# Substitutions in a minibinder against FlgN

The target was the bacterial flagellar protein FlgN.

Target sequence: MKSVRGEFVRKLGCLRLELQHLEESLRTNNLSGIEDQSRSIQDLLLDLVKQQRKLTRAEQLSLRPRFASLREDALHSLEVARRILDDSLEAMLVLVKSVQETSGYGRDAQGTSIMVDRKA

Starting binder sequence: DDDDDDDDVDKAYEKAAKIFKKNEKIYKKIAKKLGSKKSKILLAPYFVIHNLDFYFDVVDRLL

Every structure and every effect on binding described here was predicted by computer, and none was measured.

## 1. D6W/A17L/V59I

In the binder's first helix, D6 formed a salt bridge with target R57, and A17 grazed target L46 and V49. In the second helix, V59 rested against target F67. With D6W/A17L/V59I, the binder was predicted to grip the target far worse.

The mutant could not be placed confidently on FlgN. Losing the salt bridge or crowding the interface may explain this, but no single substitution could be blamed. The starting sequence remained the working design, the base for further changes.

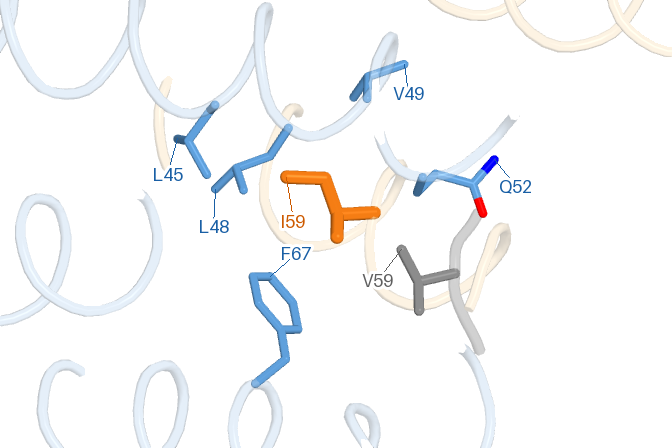
V59I near target L45, V49 and F67, with the old side chain in gray, the new one in orange and target residues in blue. These views use one predicted model apiece and draw its polar contacts as dashes; only those that persist from model to model count as bonds in the text.

## 2. V9Y/L43Y/V48K

Binder V9 and L43 only brushed target R57 and M92, respectively, while V48 in the second helix sat against target S38 and I41. In predicted binding, the V9Y/L43Y/V48K mutant was severely impaired.

No reliable pose emerged, and the mutant was dropped. Burying lysine's charge at position 48 could have been costly, although either bulky tyrosine may also have contributed.

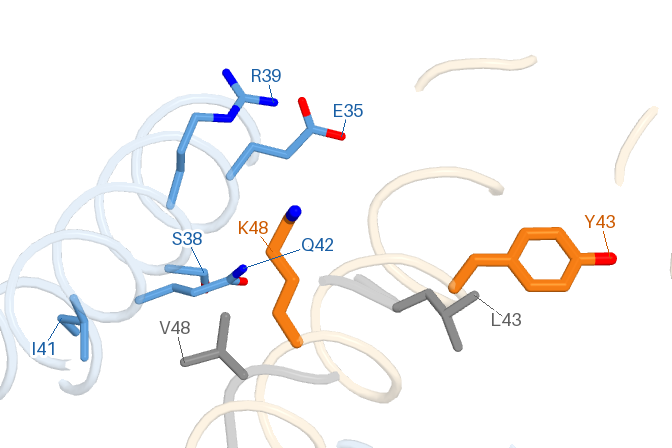
V48K and L43Y with target S38, I41 and Q42.

## 3. L42I/Y55F/L63I

In the binder's second helix, L42 touched target L85, and Y55 lay against target L45 and V49 while hydrogen bonding to Q52. The binder's terminal L63 met target Q60. When binding was modelled, L42I/Y55F/L63I hurt it badly.

Both isoleucines kept the old partners and added neighbours. F55 retained its nonpolar contacts but, lacking a hydroxyl, lost the bond to target Q52. That loss was a plausible cause, though it was not tested alone and some packing elsewhere also disappeared. The working design stayed unchanged.

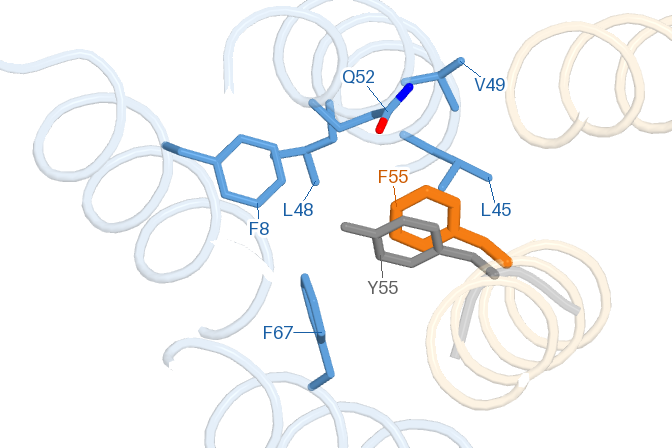
Y55F among target L45, V49, Q52 and F67.

## 4. D60L

Binder D60, near the end of the second helix, had no consistent partner on the target. The computation for D60L gave far weaker binding.

The mutant had no dependable pose, so contacts could not explain the result. Aspartate was retained.

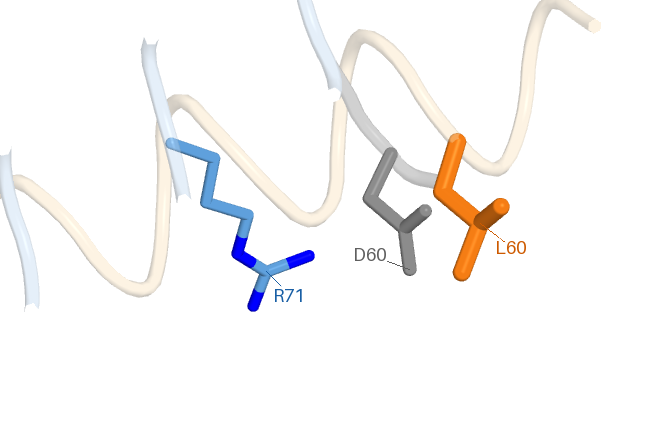
D60L near target R71, with the mutant laid onto the earlier design's pose.

## 5. F20E

From the binder's first helix, F20 covered a hydrophobic patch formed by target L45, L46 and V49. According to the prediction, F20E probably impaired binding.

The pose shifted, and E20 hydrogen bonded to target Q42 instead of covering the patch. The new bond apparently did not repay the lost nonpolar burial, and the substitution was discarded.

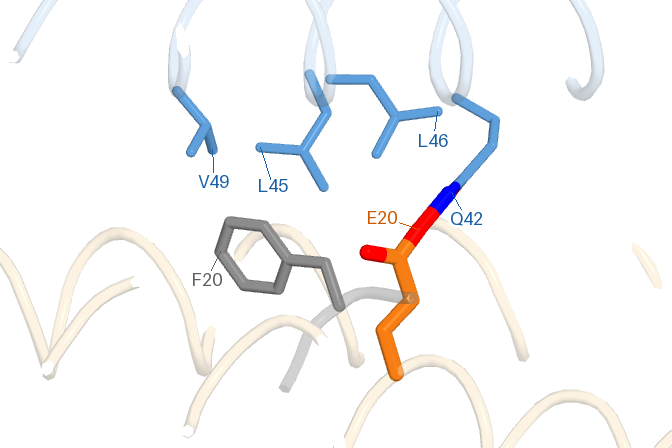
F20E beside target Q42, L45, L46 and V49.

## 6. F20Y

This substitution added a hydroxyl to the same binder ring, which lay on target L45, L46 and V49. Following F20Y, the binder was expected to bind more weakly.

Y20 kept those partners, but the binder moved: its I26 and L34 found new contacts, while its Y46 left target M92 and hydrogen bonded to the backbone of target A81. Together with F20E, this suggested that the patch preferred a wholly nonpolar side chain. Phenylalanine stayed.

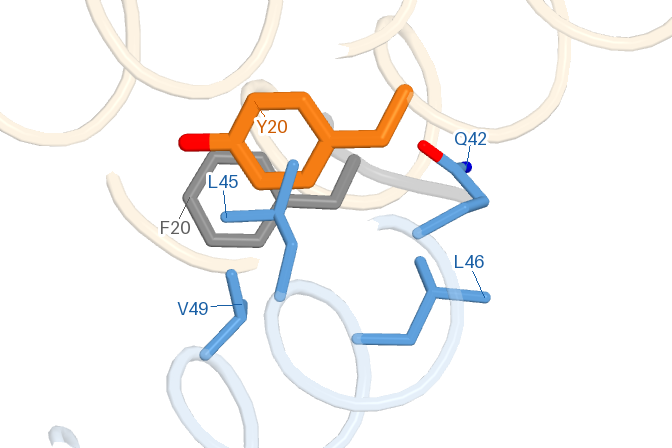
F20Y beside target Q42, L45, L46 and V49.

## 7. L52A

Binder L52 projected from the second helix toward target L15, L19 and I41, touching each. With L52A, the modelled binder gripped the target better.

In a shifted pose, A52 met target L45 and L78. Binder L34 gained target M92 as binder Y46 lost it, and binder P45 and Y46 engaged target L85, the latter by a hydrogen bond to its backbone. A large hydrophobic residue can hold helices apart, and trimming this one may have let them settle together. L52A entered the working design.

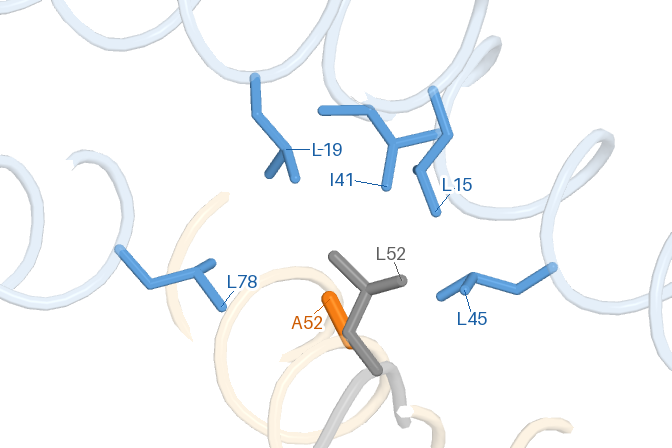
L52A among target L15, L19, I41, L45 and L78.

## 8. V48T

Binder V48 now nestled against target S38, I41 and Q42. As for predicted binding, the V48T mutant was impaired.

T48 still touched target S38 and I41 and hydrogen bonded to the S38 backbone, but binder E24 lost its bond to target Q42, and binder Y46 left target L85. Threonine resembles valine in shape, so polarity was the likely problem, consistent with the earlier mutant containing V48K. Valine was kept.

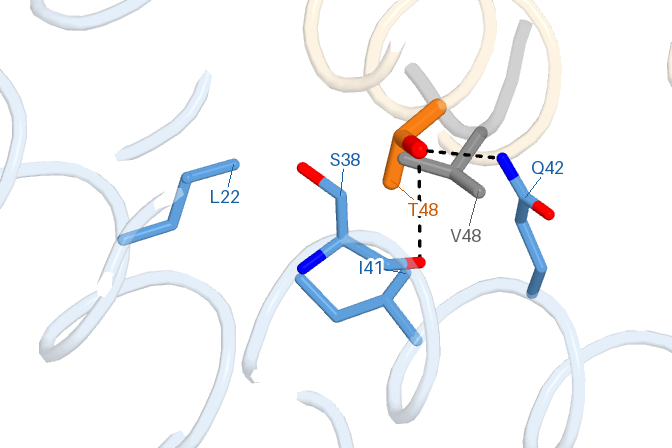
V48T with target L22, S38, I41 and Q42.

## 9. D60L

In the working design carrying L52A, binder D60 leaned on target R71. Binding was computed for D60L in this setting, and the substitution hurt it greatly.

L60 contacted target F67, while target R71 paired with binder D57. More distant hydrogen bonds to target Q42 and L85 vanished. An acidic side chain may have suited this arginine-bearing region better than leucine did, and the mutant was set aside.

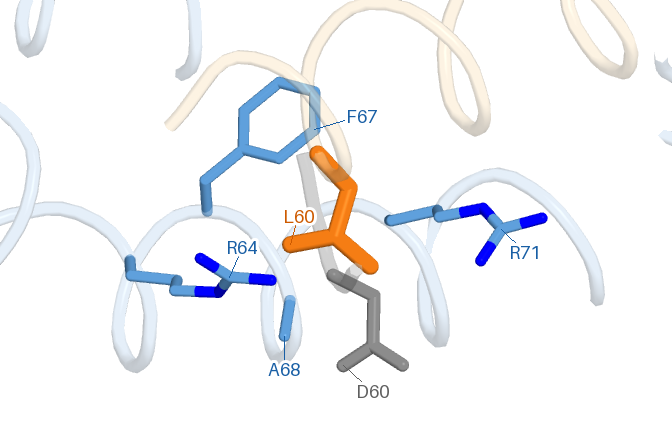
D60L near target R64, F67 and R71.

## 10. P45K

Binder P45, in the second helix, fitted against target L22, I34 and L85. The calculation for P45K indicated weaker binding.

K45 reached target L26 and L85, hydrogen bonding to the L26 backbone and to target N29. The pose changed, and binder Y13 lost its packing against target Q52 and R53. Although proline often disturbs helices, its compact nonpolar ring probably suited this site better than a long, charged chain. P45 remained.

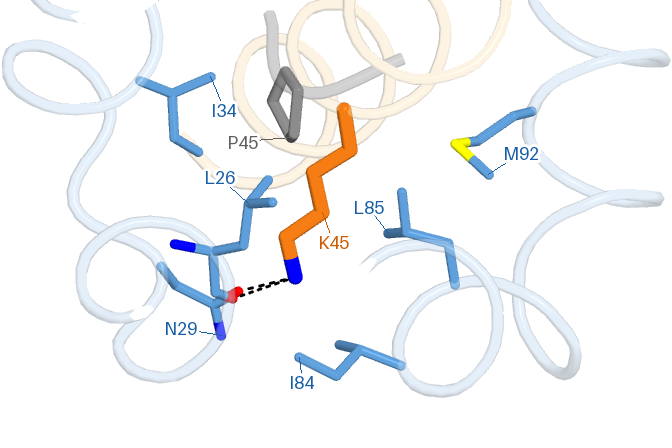
P45K near target L26, N29, I34 and L85, with the old binder laid onto the new pose.

## 11. V9M/F20H/K22Y

Along the binder's first helix, V9 skimmed target R57 and Q60, and K22 had no regular partner. Binder F20 covered target L45, L46 and V49 and made a backbone hydrogen bond with target Q42. V9M/F20H/K22Y was predicted to impair binding severely.

The pose moved, H20 held only target L46, and neither M9 nor Y22 made lasting contact. Given the other results at position 20, the more polar histidine was the leading suspect, though it was not isolated. The mutant was rejected.

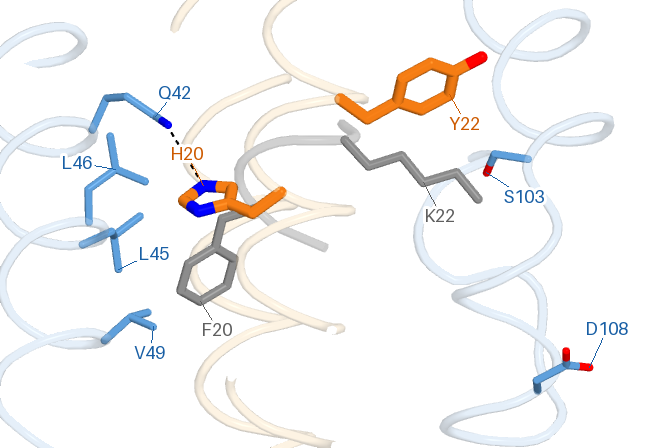
F20H and K22Y with target L45, L46, V49 and S103.

## 12. D5E/V9M/L62V

Near the binder's N terminus, D5 had no stable contact and V9 grazed target R57 and Q60. Near its other end, L62 made a backbone hydrogen bond with target R57. Following D5E/V9M/L62V, the binder was predicted to bind more strongly.

E5 formed a salt bridge with target R57, M9 lay along target R57 and Q60, and V62 only brushed that arginine. Binder Y13 also gained a hydrogen bond to target Q60. The longer reach of glutamate and methionine may have helped, but their contributions could not be separated. All three substitutions were carried forward.

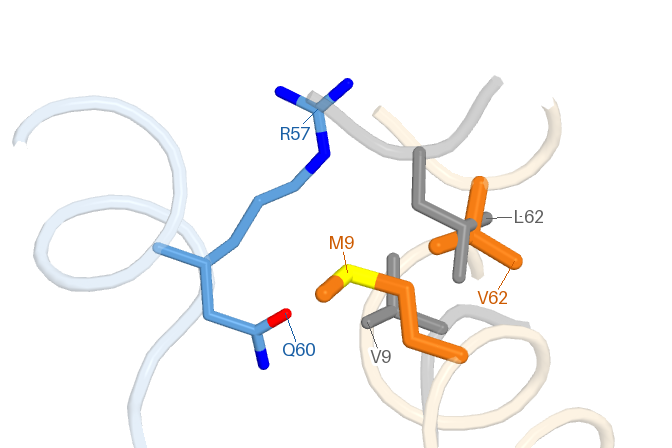
V9M and L62V beside target R57 and Q60.

## 13. D60L

In the updated working design, binder D60 made only glancing contact with target R71. With D60L, the predicted grip on the target was far worse.

L60 packed against target F8 and F67, but the binder's first helix lost contacts with target R53, R57 and Q60. A local hydrophobic gain seemed to come at the expense of the wider interface, so D60 stayed.

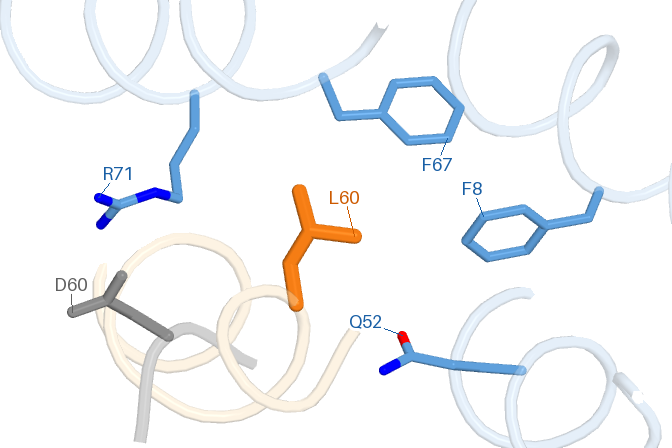
D60L near target F8, F67 and R71, with the old binder laid onto the new pose.

## 14. K21A/L34W/N51H

Binder K21 in the first helix touched target L46, L34 in the connecting loop touched target M92, and N51 in the second helix hydrogen bonded to target Q42. In modelled binding, the K21A/L34W/N51H mutant was heavily impaired.

The pose shifted, with A21 out of steady contact, W34 against target L95, and H51 against target L45 without the Q42 bond. Lost contacts and added bulk could each have mattered. None of the substitutions was adopted.

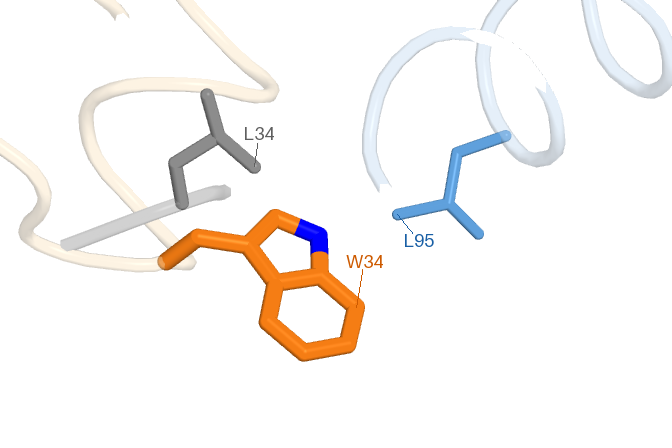
L34W beside target L95, with the old binder laid onto the new pose.

## 15. K21R

Binder K21, resting on target L46, was exchanged for another positively charged residue. Binding was predicted for K21R, which neither helped nor hurt it appreciably.

R21 kept the contact, presumably because both side chains offer a stretch of nonpolar carbons below the charge. Binder E14 stopped packing against target R53, with little apparent cost. The working design retained lysine.

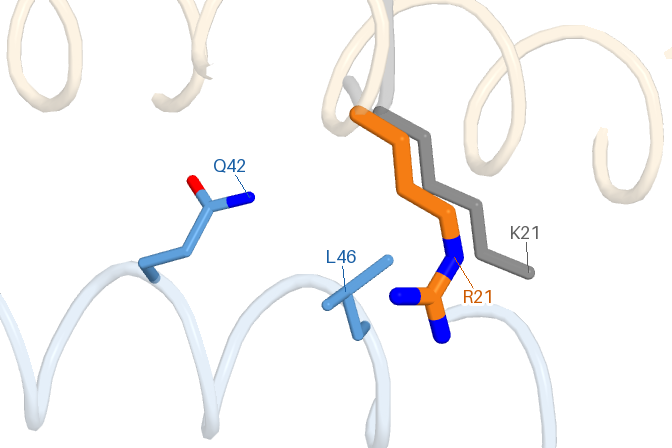
K21R near target Q42 and L46.

## 16. D53V

Binder D53, in the second helix, scarcely reached target L75 and L78. The computed result for D53V was tighter binding.

V53 settled against target A74 and L75. As the pose adjusted, binder K22 and N23 gained target T102 and V99, respectively, although some contacts with target L85, M92 and V96 were lost. Valine probably spared the cost of stripping water from a charge beside a hydrophobic surface. D53V joined the working design.

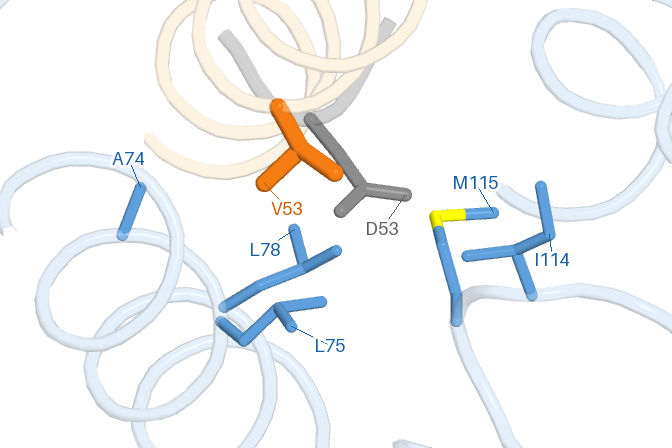
D53V beside target A74, L75 and L78.

## 17. D10L/K22S/Y27M

In the binder's first helix, D10 formed a salt bridge with target R53, K22 lay against target T102, and Y27 lightly touched target L95. Judging by the prediction, D10L/K22S/Y27M probably impaired binding.

L10 still touched target R53 but could not pair with its charge, and S22 and M27 had no steady partners. Binder E24 also lost target Q42. The missing salt bridge was one possible cause among several, and the working design was left as it was.

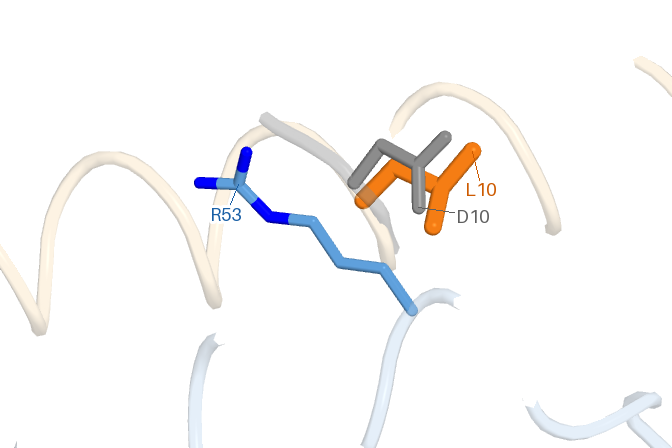
D10L beside target R53.

## The final design

The best design carried D5E/V9M/L52A/D53V/L62V. It was predicted to bind far better than the starting binder, and its interface was modelled with confidence.

Final binder sequence: DDDDEDDDMDKAYEKAAKIFKKNEKIYKKIAKKLGSKKSKILLAPYFVIHNAVFYFDVVDRVL

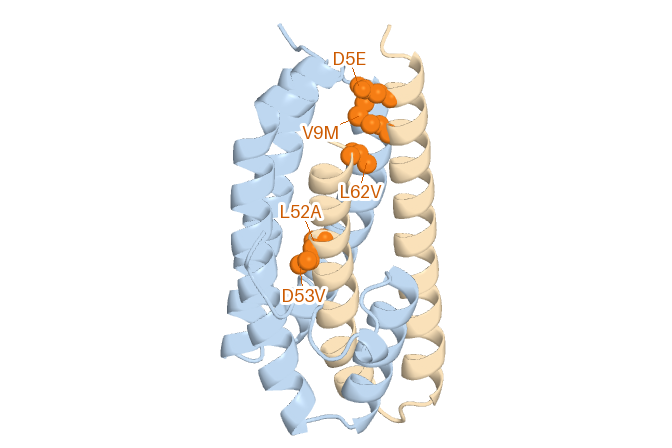
The whole final complex, with the target in pale blue, the binder in pale orange and side chains that differ from the start as orange spheres.

## What FlgN wants from a binder

The predictions favored a nonpolar core with carefully matched sizes. Binder F20 covered target L45, L46 and V49, while compact side chains lined the second helix: P45 against target L22, L26 and I34, V48 against target S38 and I41, A52 against target L45, and V53 against target A74 and L75. Binder Y46, I49, H50 and F56 also made broad contacts, though they were never varied.

Around this core, the favored design offered polar partners. Binder Y13 and Y55 hydrogen bonded to target Q52, and binder E24 and N51 to target Q42. Acidic binder residues met the target's arginines: E5 paired with R57, D10 and E14 with R53, D57 with R71, and D60 with R64.

The predictions argued against polar or charged side chains at binder positions 20, 45 and 48, and preferred alanine to leucine at 52 and valine to aspartate at 53. Most consistently, they disfavored leucine at 60, even where the aspartate it replaced had appeared to touch very little.